The target was a bacterial excisionase, a type of small protein that helps mobile DNA leave a chromosome.

Target sequence: MNPDLAEPISWPDIDPPPGHPVVLVTVKEAGRMLGVGRTTAYELIANGELEVVHIGRCARVPVSSILDLVEALRSRNAR

Our starting binder was a nanobody: QVQLVESGGGLVQAGGSLRLSCAASGRDFDINNHGWFRQAPGKERDIVAAILGNGIDKYYADSVKGRFTISRDNAKNTVYLQMNSLKPEDTAVYYCNATRSHRYGGEAYVSWGQGTQVTVSS

The two are predicted to dock like this:
């Protein structure tokens, strides 16, 4: 959610408690978490490096897939 | 495993249109993510457009926004790239791909088509 828009989300007004882990994020958020733009995020998905799962019509990226990619990149760049 | 066959390429004058098709064989078309990439001689393969399995989340490269449209037809197991207002710089071999990224209970894979040539004459 982007607070700069000052618009409520269309979802019910039930928020999880602070500190509750988020396990799935949007493609946009995955890009943000990896520090990359939309082009790179979609390239990662298309190349099979970033996982996408579906909940109904919602496409989401598991946070574990993001962490696995970071570890794979660290291994690749070591040496 | 999924097999992908591109068609619809050819020679067209600048300003013209083409529609590329990517026919998929195999299961799981509805859950696969699909993309169109292109590769010009001497260049790397670049993403052009993508459509996720939900058919809603799409991506377009800046160079093609407003001119190209990606779509999918689940009944025909086919992904399309409608290419309008073509420019000479769109000349490339166009490849489609399909990606299944299931880490839970299924095999992950990436499949690529053989490519279709698009040539835009000035």
């Amino acid at each position: 959610m982007n607070p700069d828009l000052a618009e409520p989300i269309s979802w019910p007004d039930i928020d999880p408690p602070p500190g509750h882990p988020v396990v799935l994020v949007t493609v946009k958020e995955a890009g943000r978490m990896l520090g990359v733009g939309r082009t790179t995020a979609y390239e990662l998905i298309a190349n099979g490096e970033l996982e996408v799962v579906h909940i109904g019509r919602c496409a989401r990226v598991p946070v574990s897939s993001i962490l696995d990619l970071v570890e794979a990149l660290r291994s690749r760049n070591a040496r | 495993q999924v097999q992908l066959v591109e068609s619809g390429g050819g020679l067209v004058q600048a300003g013209g249109s083409l529609r590329l098709s990517c026919a998929a064989s195999g299961r799981d078309f509805d859950i696969n993510n699909h993309g169109w990439f292109r590769q010009a001689p001497g260049k790397e393969r670049d993403i052009v457009a993508a459509i996720l399995g939900n058919g809603i989340d799409k991506y377009y490269a800046d160079s093609v926004k407003g001119r190209f449209t990606i779509s999918r037809d689940n009944a025909k197991n086919t992904v399309y790239l409608q290419m309008n207002s073509l420019k000479p710089e769109d000349t490339a071999v166009y490849y489609c791909n399909a990606t299944r990224s299931h880490r839970y209970g299924g095999e992950a894979y990436v499949s690529w088509g053989q490519g279709t040539q698009v040539t835009v004459s000035s």

The site took in a helical face of the target from R38 to N47, the loop from G48 to V52, and nearby H54, R57, A59, S65 and D68. Numbering runs sequentially along each chain, without an antibody scheme. All structures and binding effects were computed rather than measured. Each candidate was compared with its parent, the best design up to that point.

## Candidate 1

Consider D57G, Y59E and R103K, which were predicted to worsen binding greatly. No reliable pose emerged. In the parent, CDR2's Y59 lay against target R38, T39 and Y42 and hydrogen-bonded to T39, while CDR3's R103 held target E51 and the binder's D57 made only glancing contact. Losing the ring at 59 may have been costly, since glutamate offers little flat surface.

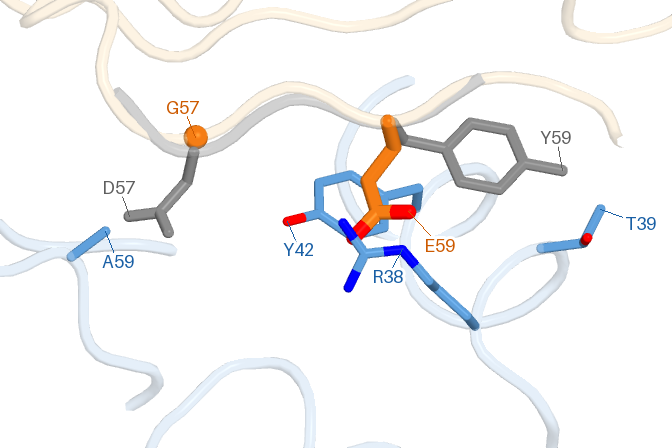
Y59E and D57G on the parent's pose near target R38, T39, Y42 and A59, with old side chains gray, new ones orange and target residues blue. Here and below, any dashes link polar atoms that lie close in one sampled model; the text goes by what most predictions agree on, which may be fewer bonds.

## Candidate 2

With Y59H, T99G and Y109F, the nanobody was predicted to bind more strongly than its parent. Histidine, another polar ring, preserved tyrosine's packing and its hydrogen bond to target T39. In CDR3, G99 bonded backbone to backbone with target A46, so threonine's side chain seemed dispensable, and F109 now grazed the target. The binder's A50 and L52 gained contact with target Y42 and V52 respectively, though other packing was lost. No single change could take the credit, and all three were carried forward.

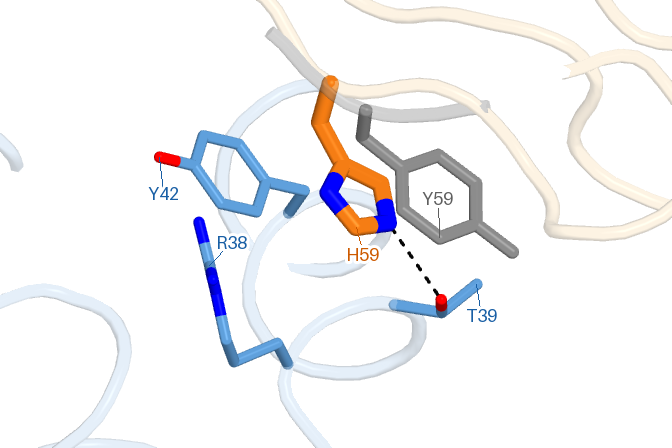
Y59H beside target R38, T39 and Y42.

## Candidate 3

R100F, S101R and F109S, all in CDR3, made predicted binding weaker. R101 formed a salt bridge with target D68 and traded serine's contact with target G48 for L50, while positions 100 and 109 stayed peripheral. The binder's L52 lost target H54, but the contacts offered no clear explanation. An attractive charge pair did not guarantee a better design.

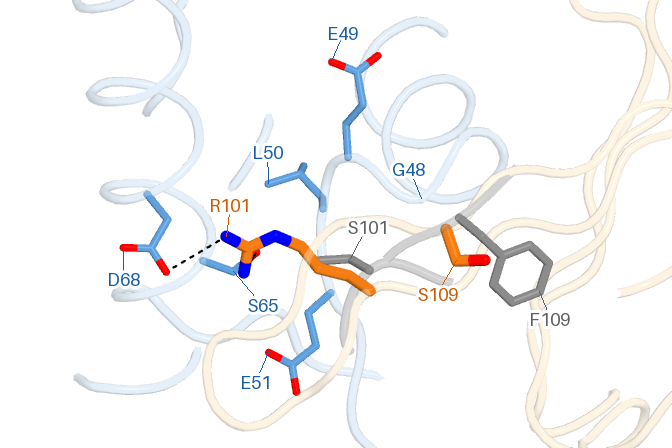
S101R and F109S near target G48 to E51, S65 and D68.

## Candidate 4

The N33L and L52I variant probably bound far worse, according to the prediction, and had no dependable pose. CDR1's N33 had rested on target I45, and CDR2's L52 on target Y42, I45, V52 and H54. Isoleucine branches closer to the backbone than leucine and may have fitted that largely hydrophobic patch poorly.

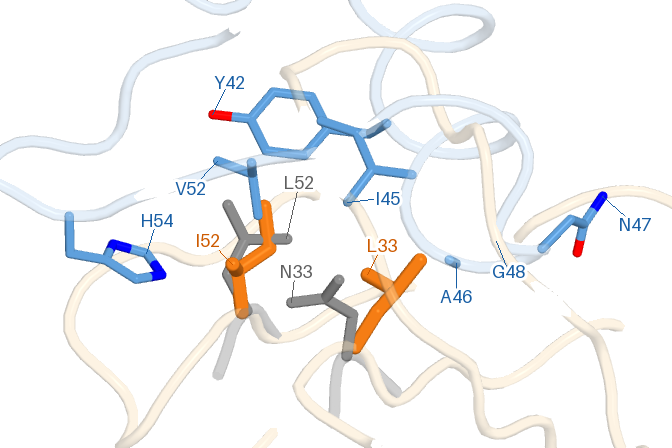
L52I and N33L on the parent's pose near target Y42, I45, V52 and H54.

## Candidate 5

Take N33D, G35L and F109H, which were expected to worsen binding. In CDR1, position 33 exchanged packing on target I45 for a hydrogen bond to target H54, and L35 reached target Y42 and A46. CDR3's H109 made no steady contact. The pose shifted and the binder's L52 lost target V52 and H54, perhaps because leucine needed room that glycine had left free.

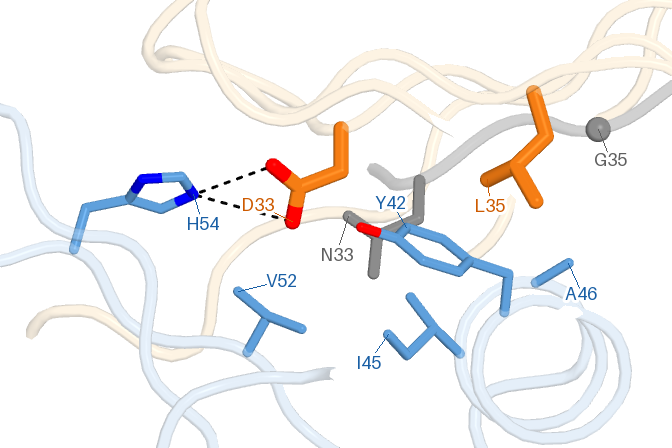
N33D and G35L near target Y42, I45, A46 and H54.

## Candidate 6

For I56L, A108S and V110I, computed binding fell far below the parent's, with no trustworthy pose. CDR2's I56 had packed on target R57. In CDR3, V110 had rested on target N47 and A108 had skimmed G48. These contacts did not explain why such mild changes cost so much.

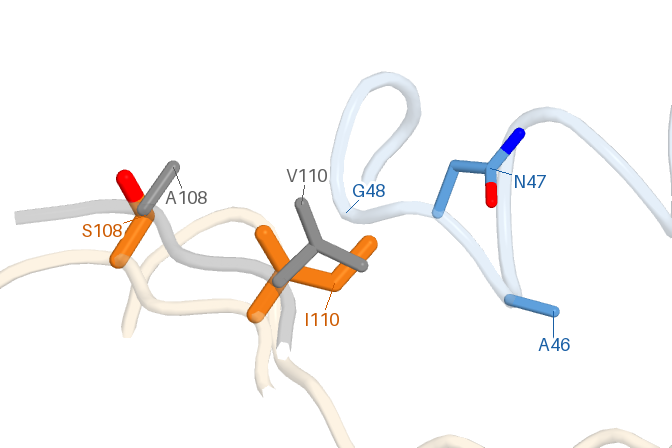
V110I and A108S near target A46, N47 and G48.

## Candidate 7

N54I and A98Y made predicted binding much weaker and left the pose uncertain. CDR2's N54 had hydrogen-bonded to target H54, which isoleucine's side chain cannot do. CDR3's A98 had just brushed target A46, and a bulky tyrosine may have disturbed that stretch of the loop.

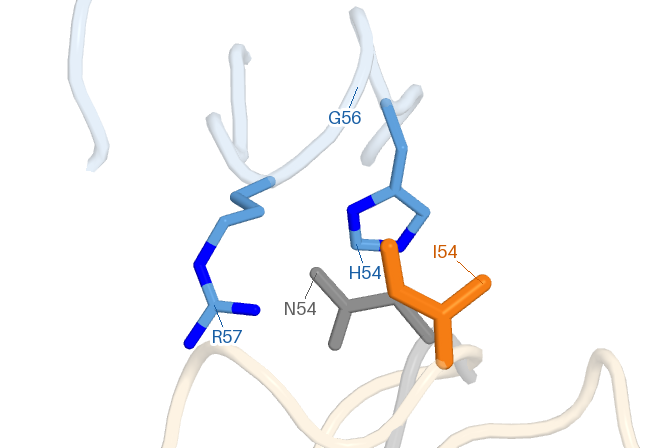
N54I on the parent's pose near target H54, G56 and R57.

## Candidate 8

The N54D and S101Y variant was predicted to bind better. Aspartate, shaped much like asparagine, kept the hydrogen bond to target H54. Where serine had touched target G48 and E51, Y101 spread across E49, L50 and E51 and hydrogen-bonded to D68. The binder's R103 also gained a salt bridge to target E51, although its L52 lost target H54. A broad ring with a polar tip plausibly suited this loop, and both changes entered the new parent.

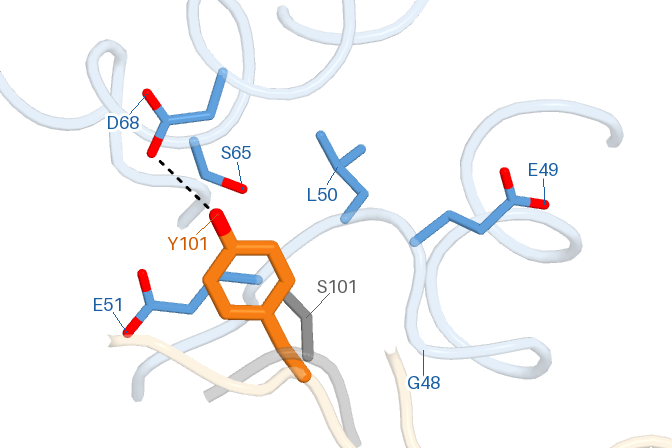
S101Y beside target G48 to E51, S65 and D68.

## Candidate 9

Now consider L52N, I56E and R100S, predicted to worsen binding sharply. No pose could be assigned with confidence. The binder's L52 had packed on target Y42 and V52, and its I56 on target R57, while R100 was marginal. Making both hydrophobic CDR2 residues polar may have stripped away useful packing, even though glutamate could in principle pair with arginine.

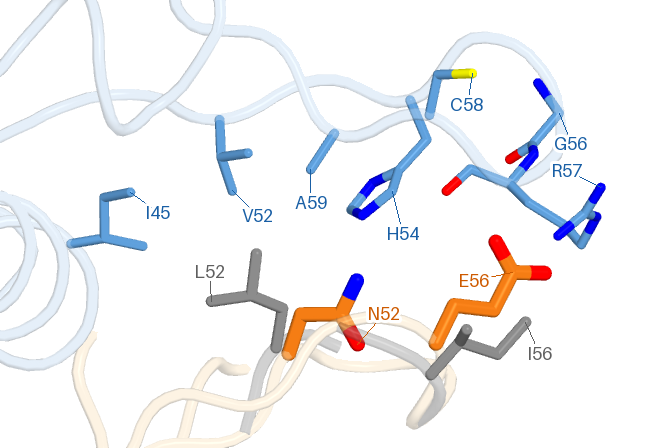
L52N and I56E on the parent's pose near target I45, V52, H54 and R57.

## Candidate 10

With L52M and A98T, modelled binding was far weaker than the parent's. Methionine kept target Y42 and reached I45 and H54, but let go of target V52, and the binder's A50 lost Y42. Threonine, like alanine, hardly met target A46. These modest rearrangements did not account for the size of the drop.

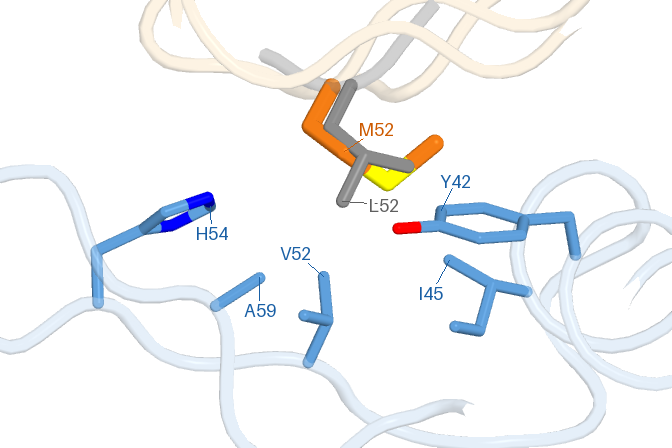
L52M among target Y42, I45, V52, H54 and A59.

## Candidate 11

H34D, I56V and A98P made expected binding much weaker, without a credible pose. CDR1's H34 and CDR3's A98 had only skirted target A46, but a new charge or a rigid proline could have altered the nanobody's own structure. Valine also offered less surface than isoleucine for target R57.

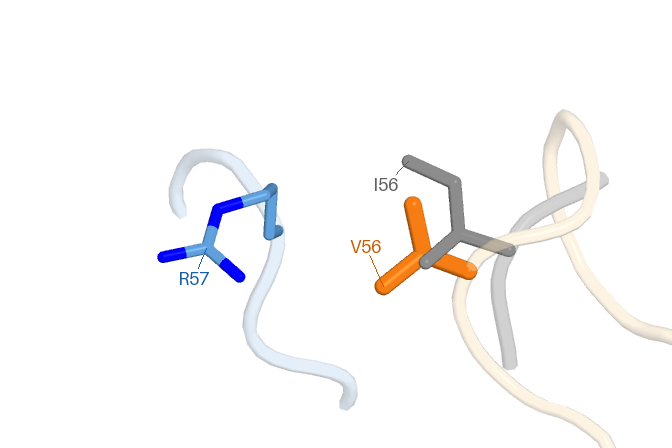
I56V on the parent's pose beside target R57.

## Candidate 12

The I31K, G53K and A108P variant probably bound better, by the computation. CDR2's G53 had made no steady contact, whereas K53 packed on target V52 and H54 and hydrogen-bonded to the V52 backbone. Lysine's long chain and polar end seemed suited to that surface. P108 kept alanine's contact with target G48, CDR1's position 31 still lacked steady contact, and the binder's Y101 added target S65. The three changes were kept together.

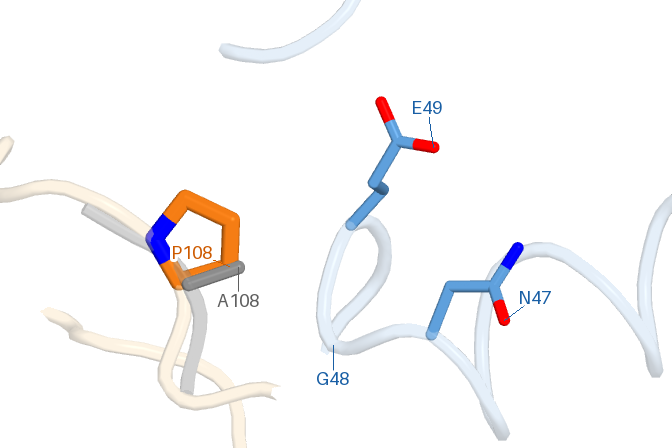
A108P beside target N47, G48 and E49.

## Candidate 13

Next came L52Y, G99R and R100H, predicted to worsen binding severely. The pose was unresolved. The binder's L52 had nestled among target Y42, I45, V52 and H54, and G99 had bonded to the backbone of target A46. Much larger side chains could have crowded either spot, while R100 had scarcely reached the target.

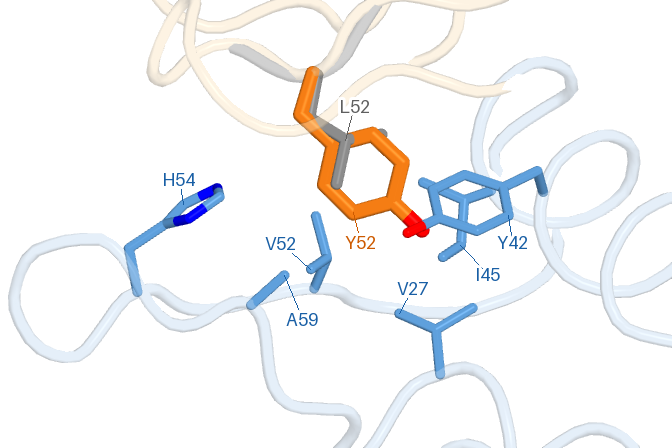
L52Y on the parent's pose among target Y42, I45, V52 and H54.

## Candidate 14

For D54E and N97V, predicted binding was much weaker than the parent's. The longer glutamate still packed on target H54 but lost the hydrogen bond. In CDR3, N97 had bonded to target N47 and the A46 backbone, whereas valine merely rested on A46. The binder's L52 also lost target V52. The missing hydrogen bonds were a likely cause.

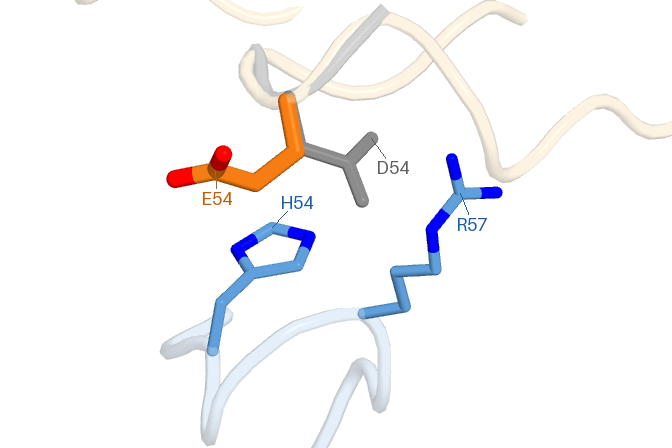
D54E near target H54 and R57.

## Candidate 15

L52W, N97S and G99Q made computed binding far weaker, and no convincing pose remained. Tryptophan may have overfilled leucine's place beside target Y42 and I45. Serine shortened the side chain that had bonded to target A46 and N47, and glutamine added bulk where glycine had met the A46 backbone.

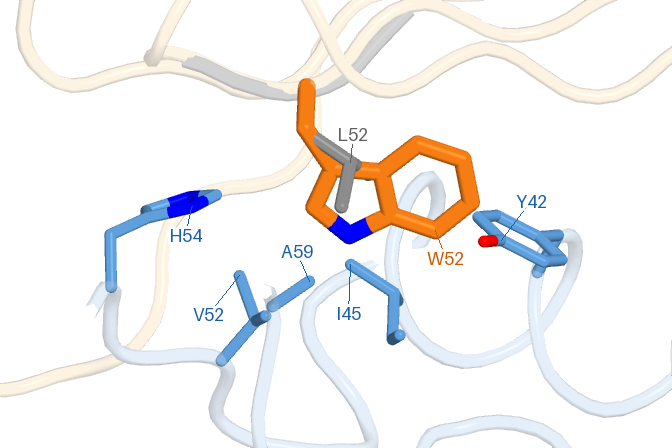
L52W on the parent's pose among target Y42, I45, V52 and H54.

## Candidate 16

The D57E and H59L variant was expected to bind worse. Glutamate kept aspartate's hydrogen bond to target Y42 but no longer packed on it. Leucine retained contact with target T39 and Y42, yet lost R38 and the hydrogen bond to T39. The binder's L52 again lost target V52. The result was consistent with a preference for a polar ring at binder position 59.

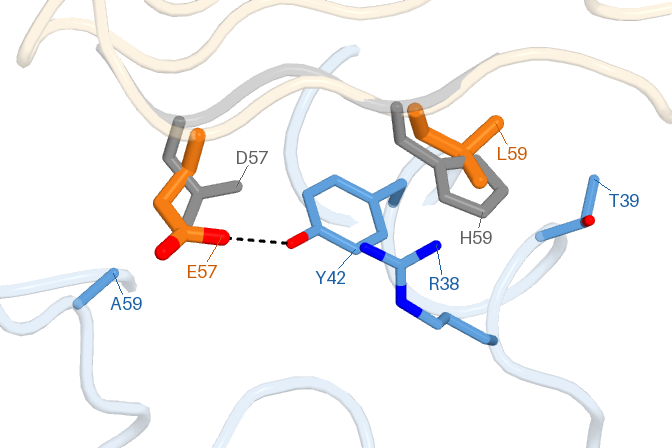
H59L and D57E near target R38, T39, Y42 and A59.

## What the target wants

The best design was candidate 12, which had a confidently modelled interface and was predicted to bind far better than the start. It combined Y59H, T99G, Y109F, N54D, S101Y, I31K, G53K and A108P.

Final sequence: QVQLVESGGGLVQAGGSLRLSCAASGRDFDKNNHGWFRQAPGKERDIVAAILKDGIDKHYADSVKGRFTISRDNAKNTVYLQMNSLKPEDTAVYYCNAGRYHRYGGEPFVSWGQGTQVTVSS

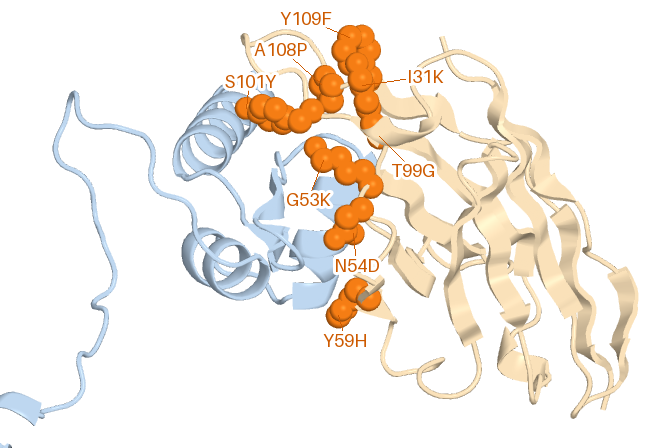
The final complex, with the target pale blue, the binder pale orange and side chains that differ from the start as orange spheres.

Because changes always came in groups, each preference is an inference. In CDR2, the predictions favored leucine at 52 against target Y42, I45, V52 and H54, with lysine beside it at 53. They favored a short hydrogen-bonding side chain at 54 for target H54, aspartate at 57 for target Y42, and a polar ring at 59 for target R38, T39 and Y42.

In CDR3, they favored asparagine at 97 and glycine at 99 for hydrogen bonds around target A46 and N47. Tyrosine at 101 covered target E49 to E51 and reached D68, while P108 and V110 rested on target G48 and N47. Framework residues F37 and I47 supported the interface at target E43.

The predictions argued against replacing the binder's L52, I56 or A98, adding bulk at 35 or 99, and giving up the hydrogen bonds at 54, 59 or 97. New contacts helped only in designs that kept this polar network and its hydrophobic center largely intact.